Scientist: The target is an HTH domain-containing protein from Eubacteriales: MTGKLSTFERRIEILFFIISSKKVTLSELSKRYSVHKNTVYNDITFLGRYAPIRAKSGVNGGIFLMEDYHNRVFRYLSYDEERVLTEIIDTLDQPEKNIVSNIINKFSMPKTAI

The starting minibinder is: MSPSERRLLELVDALRRSDDSEDAIDRRISAAWVVVALMREARAGRGGYDPDSPGDRAAARRAARFAARTLRSHPRVARYLTDEEWDLLGR

Here is the predicted structure of the unmutated complex.
């Protein structure tokens, strides 16, 4: 017997679908899981409490797992980590100075000018 | 070794492996952390999880296995999981 996914099952499936795709729409998810767009919207809102998921509204609305979550937590230095490394680098001699410099250059969080 | 020195060595290791890091791998690591949070919510009776539903249990087990496998492949990230969080994934 084939049945509809439960809310929990569907939310897990949506999470995995989003990570395998760079962009998905509410309409695509609604069709994929045979549920109304409002149901998908509620699912995305729920997942967004635990993941950096953004929904772009408008004509080309889309759903994204933001790379900033990766950058802030696991890939990039925190603000405090970068500040501390920047403060101590001037007290280091080679080769440690070059190593710390490469860490800062590679893992500094992207910043937007004014 | 201090906690700050350990963190620095972890970043040095990540720098050396950065050429192996792809967008797909980064998304899988992020999803693994989300799964940890979802398993915590499910244990607390939130998030729509029904422990009497075989389908919900199967989905949770599949997600937990994915997260555990992903995190075991990335020790730099995995060391931030507590014993409780590993238990949520079924070790």
């Amino acid at each position: 017997m084939t049945g509809k996914l439960s809310t929990f099952e569907r939310r897990i499936e949506i999470l995995f679908f989003i990570i395998s795709s760079k962009k998905v729409t509410l309409s695509e998810l609604s069709k994929r899981y045979s549920v109304h767009k409002n149901t998908v919207y509620n699912d995305i809102t729920f997942l967004g409490r635990y993941a950096p998921i953004r929904a772009k509204s408008g004509v080309n609305g889309g759903i994204f797992l933001m790379e900033d979550y990766h950058n802030r937590v696991f890939r990039y230095l925190s603000y405090d980590e970068e500040r501390v490394l920047t403060e101590i680098i001037d007290t280091l001699d080679q080769p440690e100075k070059n190593i710390v410099s490469n860490i800062i250059n590679k893992f500094s969080m992207p910043k937007t000018a004014i | 070794m201090s906690p700050s020195e350990r963190r620095l060595l972890e970043l040095v290791d990540a720098l050396r492996r950065s050429d192996d890091s792809e967008d797909a791998i980064d998304r899988r690591i992020s999803a693994a952390w989300v799964v940890v949070a979802l398993m915590r919510e499910a244990r607390a009776g939130r998030g729509g999880y029904d422990p009497d539903s075989p389908g919900d249990r199967a989905a949770a087990r599949r997600a937990a296995r994915f997260a555990a496998r992903t995190l075991r492949s990335h020790p730099r990230v995995a060391r931030y999981l507590t014993d409780e969080e590993w238990d949520l994934l079924g070790r």

Colleague: All structures and binding outcomes here are predictions from modelled complexes, not measurements.

Scientist: The first step is L15Y with G55R. Binder L15 has no steady contact, and G55 grazes target E9. Would you expect these replacements to help the binder engage?

Colleague: No, predicted engagement seems unaffected, so the start remains the running best. Y15 meets target D80, while R55 forms a salt bridge with target E9 and a hydrogen bond to the K4 backbone. However, binder W33 leaves target F74, which may offset those gains.

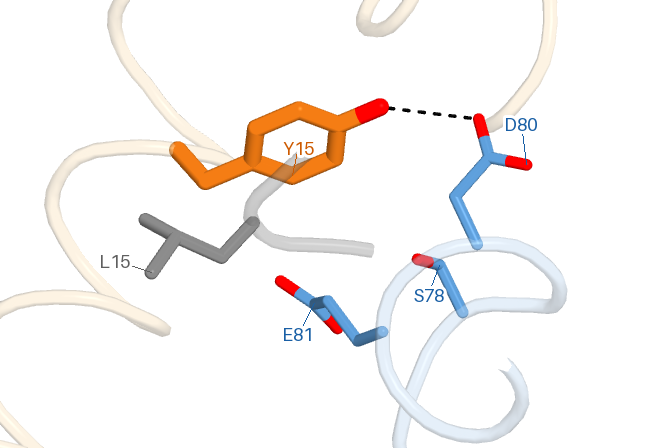
L15Y is shown near target S78, D80 and E81, with the old side chain gray, the new one orange and target residues blue. The close-ups each come from a single predicted structure, whose polar contacts are dashed; the text follows the consensus of the predictions, so the two can differ.

Scientist: Binder D26 forms a salt bridge with target R75, and binder R76 brushes target F74 and R75. Would D26F with R76D make the binder better?

Colleague: Probably not; it looks unchanged, and neither is kept. F26 has no steady contact, and D76 takes over the salt bridge, so the two may cancel.

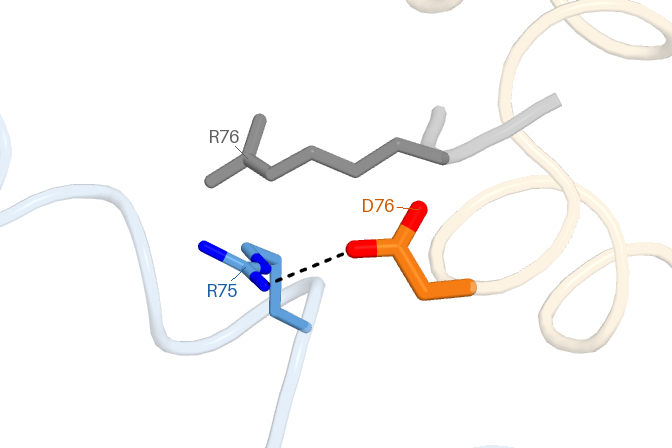
R76D is shown with target R75.

Scientist: Binder D23 has no steady partner, E41 hydrogen-bonds to target Y50, and D56 hydrogen-bonds to target S6 while resting on F8. Do D23K, E41S and D56Y strengthen binding?

Colleague: No, predicted binding gets much weaker, with no reliable placement of the binder. Losing those hydrogen bonds is a plausible cause, though no single replacement can be blamed.

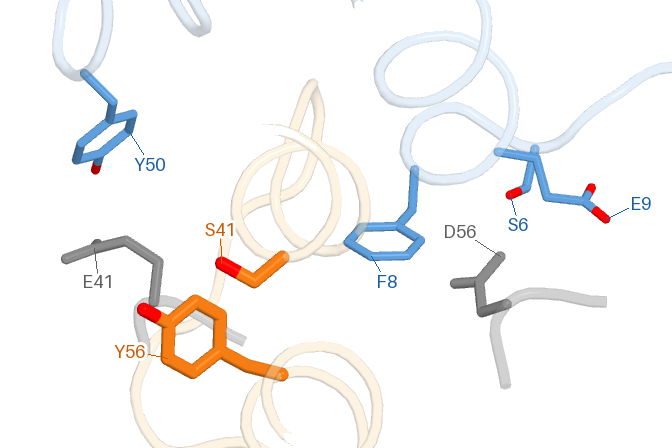
D56Y and E41S are overlaid on the earlier pose, with target S6, F8, E9 and Y50.

Scientist: Binder E41 also lies against target Y50, and loop residue G48 grazes target F8. Would you expect E41Y with G48V to help?

Colleague: No, they should greatly hinder engagement, and the pose becomes uncertain. Tyrosine may not reproduce glutamate's hydrogen bond, or the loop may need glycine's backbone freedom.

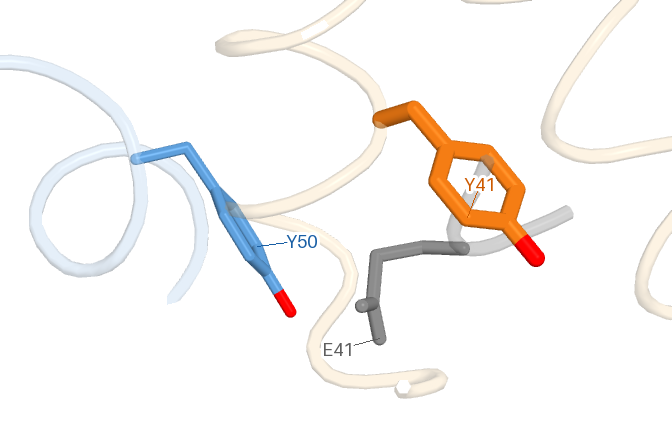
E41Y is overlaid on the earlier pose beside target Y50.

Scientist: A63, in the binder's third helix, sits against target I12 and F16. Would A63G make the binder better?

Colleague: Probably not; it looks worse. Glycine only brushes target F16, and the shifted binder loses packing elsewhere on target I19, F74 and I103. Alanine's methyl group likely fills a small space and steadies the helix.

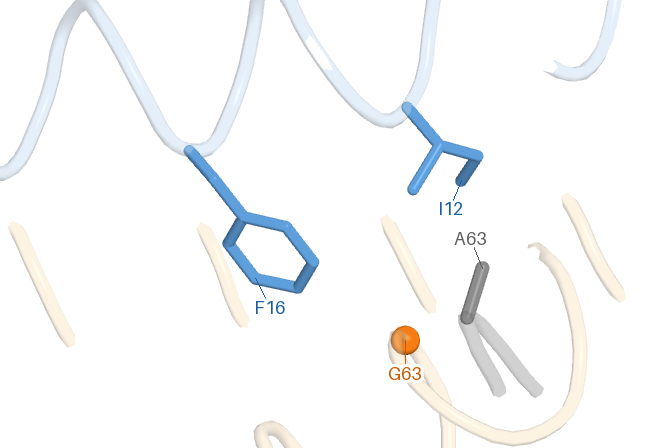
A63G is shown with target I12 and F16.

Scientist: Binder L8 scarcely reaches target L85, and L38, in the second helix, contacts target F46. Does L8Y with L38M strengthen binding?

Colleague: Yes, it strengthens predicted binding, and both enter the running best. Y8 meets target V73, while M38 reaches target F8, R11, I12 and F46. Flexible methionine may fit this largely hydrophobic patch better than branched leucine, though either replacement could be responsible.

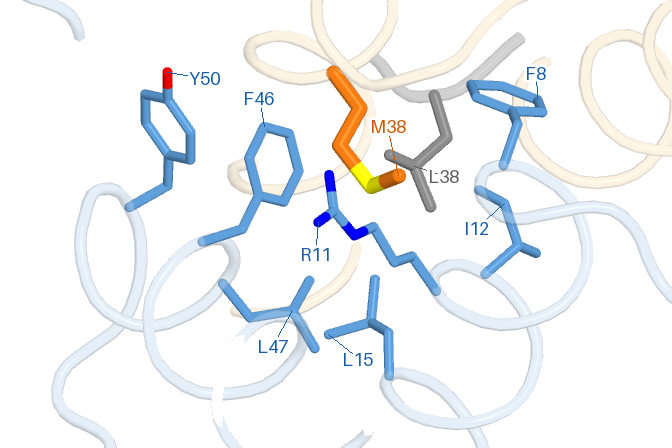
L38M is shown among target F8, R11, I12 and F46.

Scientist: Binder E22, in the second helix, has no steady contact. Would you expect E22D to help?

Colleague: No, engagement seems unaffected in the prediction, so E22 stays. The shorter side chain keeps the charge and likewise finds no partner.

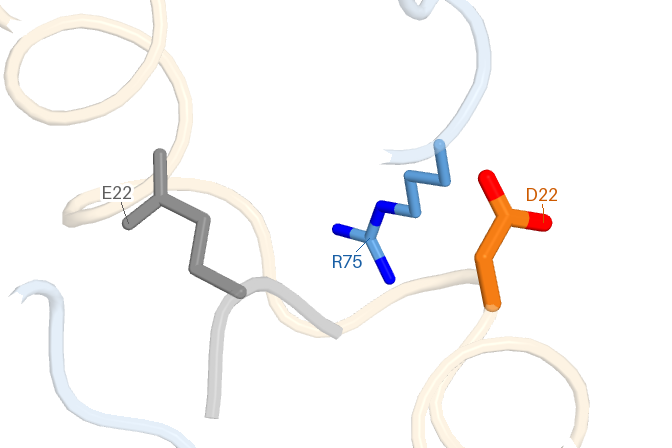
E22D is shown with target R75.

Scientist: Binder V34 touches target L15, Y50 and A51, D56 bonds to target S6, and F66 rests on target F16. Would V34T, D56Y and F66W make the binder better?

Colleague: Probably not; it looks far worse, with no dependable pose. D56Y has now appeared in two large setbacks, making it a suspect, although always alongside other replacements.

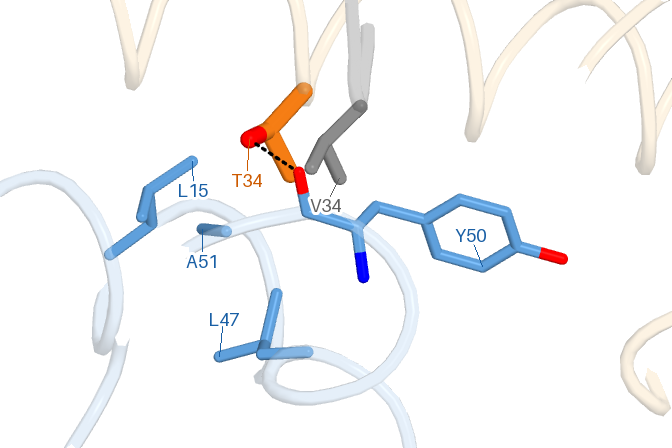
V34T is shown with target L15, L47, Y50 and A51.

Scientist: Binder M39 lies against target F8, and G55 grazes target E9. Does M39W with G55H strengthen binding?

Colleague: No, predicted binding gets much weaker. W39 loses the contact with target F8, and H55 still only grazes target E9. Tryptophan may be too bulky and rigid to sit where methionine does.

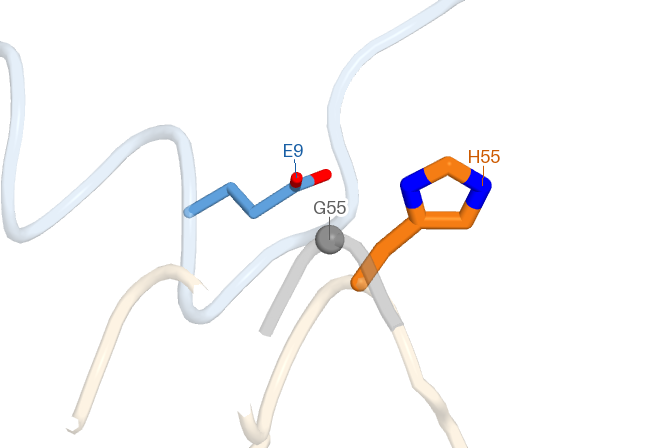
G55H is shown with target E9.

Scientist: Binder V36 has no steady target contact, and G48 lightly touches target F8. Would you expect V36H with G48I to help?

Colleague: No, they should hinder engagement severely, even though I48 packs against target T7, F8 and R11. The contacts don't explain this. Both branched replacements of G48 accompany large losses, so loop strain is possible, but H36 could also disturb the binder's fold.

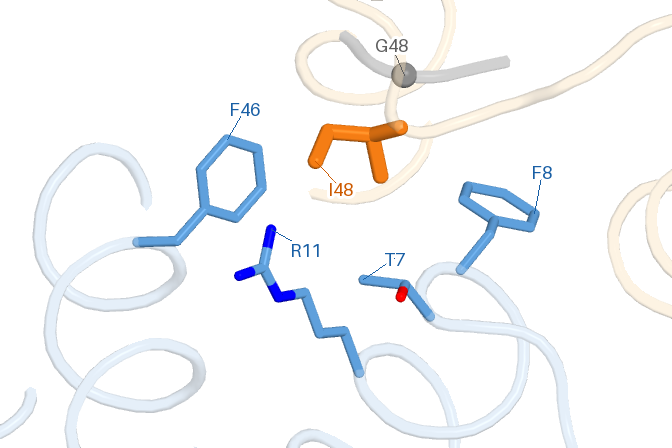
G48I is shown with target T7, F8, R11 and F46.

Scientist: Binder D56 touches target S6 and F8 but sits near the similarly charged E9. Binder T82, in a loop, has no steady partner. Would D56K with T82V make the binder better?

Colleague: Probably not; it looks far worse, and no clear pose emerges. Lysine could relieve the repulsion, yet every variant lacking D56 fares badly. Its short reach and hydrogen bond probably matter more, though it is never replaced alone.

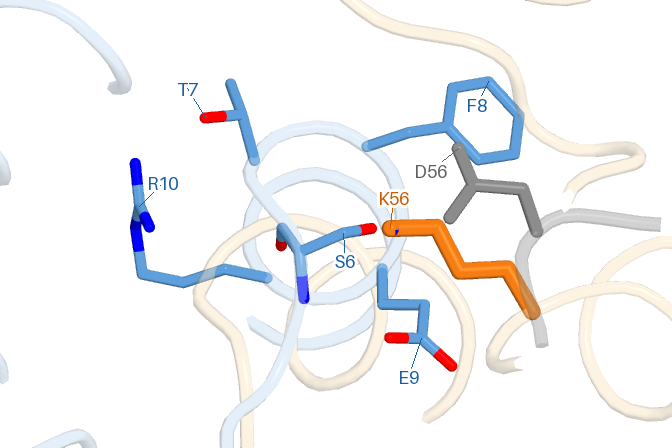
D56K is overlaid on the earlier pose near target S6, F8 and E9.

Scientist: Y80, in the binder's fourth helix, makes no lasting contact. Does Y80R strengthen binding?

Colleague: Yes, it strengthens predicted binding and joins the running best. R80 lies against target F74, plausibly because arginine's flat, charged end suits an aromatic ring. A shift in pose may contribute too: binder E22 and I25 now meet target R75, and binder I29 meets target N71.

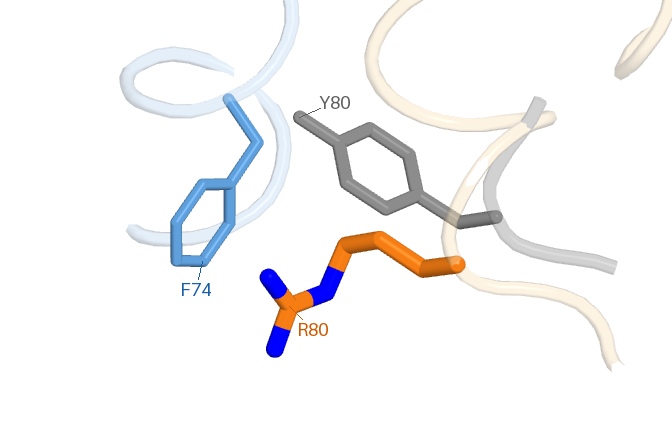
Y80R is shown with target F74.

Scientist: Binder A63 now rests on target I12. Would you expect A63M to help?

Colleague: No, it should greatly hinder engagement. Methionine reaches target I12 and F16, but binder R27 loses its hydrogen bond to the target's I19 backbone and its packing on L65. Since glycine also does worse, this spot seems sized for alanine.

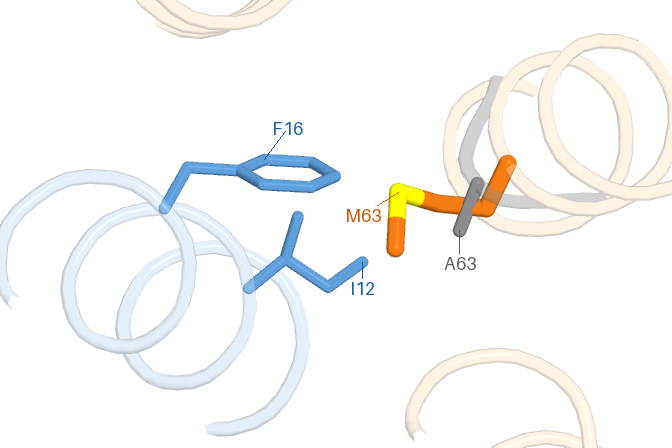
A63M is shown with target I12 and F16.

Scientist: I29, in the binder's second helix, contacts target N71 and R75. Would I29E make the binder better?

Colleague: Probably not; it looks worse. E29 hydrogen-bonds to target Y76 and the fourth helix gains contacts, but binder E22 and I25 leave target R75. The new arrangement apparently fails to repay the lost packing and salt bridge.

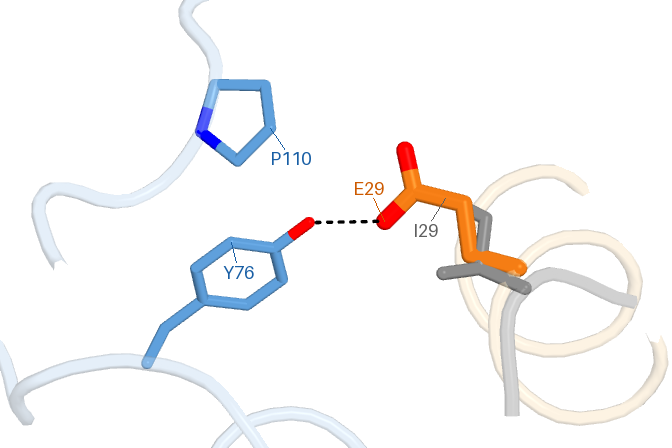
I29E is shown with target Y76 and P110.

Scientist: Binder I25 touches target R75, A31 touches target L15 and I19, and V34 touches target L15, Y50 and A51. Do I25M, A31L and V34L strengthen binding?

Colleague: No, predicted binding gets weaker. L31 adds target F16 and L34 keeps the same partners, but binder positions 22, 25 and 29 all lose target R75. The larger side chains may push the second helix out of place.

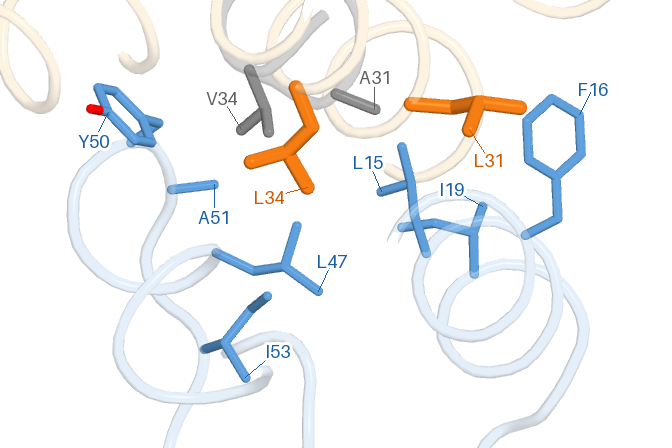
V34L and A31L are shown with target L15, F16, I19, Y50 and A51.

Scientist: Binder Y8 now lacks a steady contact, S30 hydrogen-bonds to target N71, and V34 still touches target L15, Y50 and A51. Would you expect Y8L, S30V and V34T to help?

Colleague: Yes, they should help, and all are kept. L8 has no steady partner, V30 meets target P52, and T34 retains target L15 and A51. Binder D23 and D26 gain hydrogen bonds to target Y69 and H70, respectively. Valine against proline's nonpolar ring may encourage this pose, though the credit cannot be divided. Threonine, close to valine in size, seems tolerated here despite the earlier setback involving V34T.

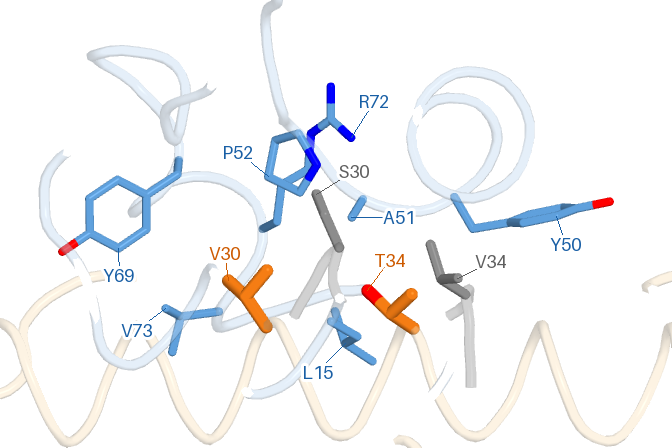
V34T and S30V are shown with target L15, A51, P52 and Y69.

Scientist: Which design is best overall?

Colleague: This one, predicted to be far better than the start, with a confidently modelled interface. It carries S30V, V34T, L38M and Y80R: MSPSERRLLELVDALRRSDDSEDAIDRRIVAAWTVVAMMREARAGRGGYDPDSPGDRAAARRAARFAARTLRSHPRVARRLTDEEWDLLGR

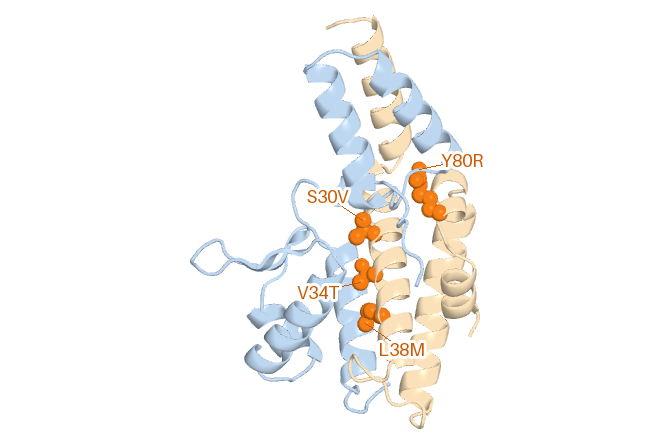
The whole final complex shows the target in pale blue, the binder in pale orange and side chains differing from the start as orange spheres.

Scientist: What does this target want from a binder?

Colleague: The predictions favor closely fitted hydrophobic packing. Binder M39, Y49, A59 and A60 surround target F8, flexible M38 reaches target I12, F46 and L47, and aromatic F66 meets target F16. Compact side chains suit binder positions 30, 31, 34 and 63, facing target P52, I19, L15 and I12, respectively.

They also favor polar partners around that core: binder D56 for target S6, E41 for target Y50, R27 for the target backbone at I19 and S21, and D23 and D26 for target Y69 and H70. Arginine at binder position 80, against target F74, is the only gain traced to a single replacement.

The predictions argue against resizing binder A63 or putting glutamate at 29. Less certainly, since those replacements come in groups, they discourage replacing binder D56, E41, G48 or M39, or enlarging positions 31 and 34. Extra contact at one position is a poor guide unless the rest of the interface stays seated.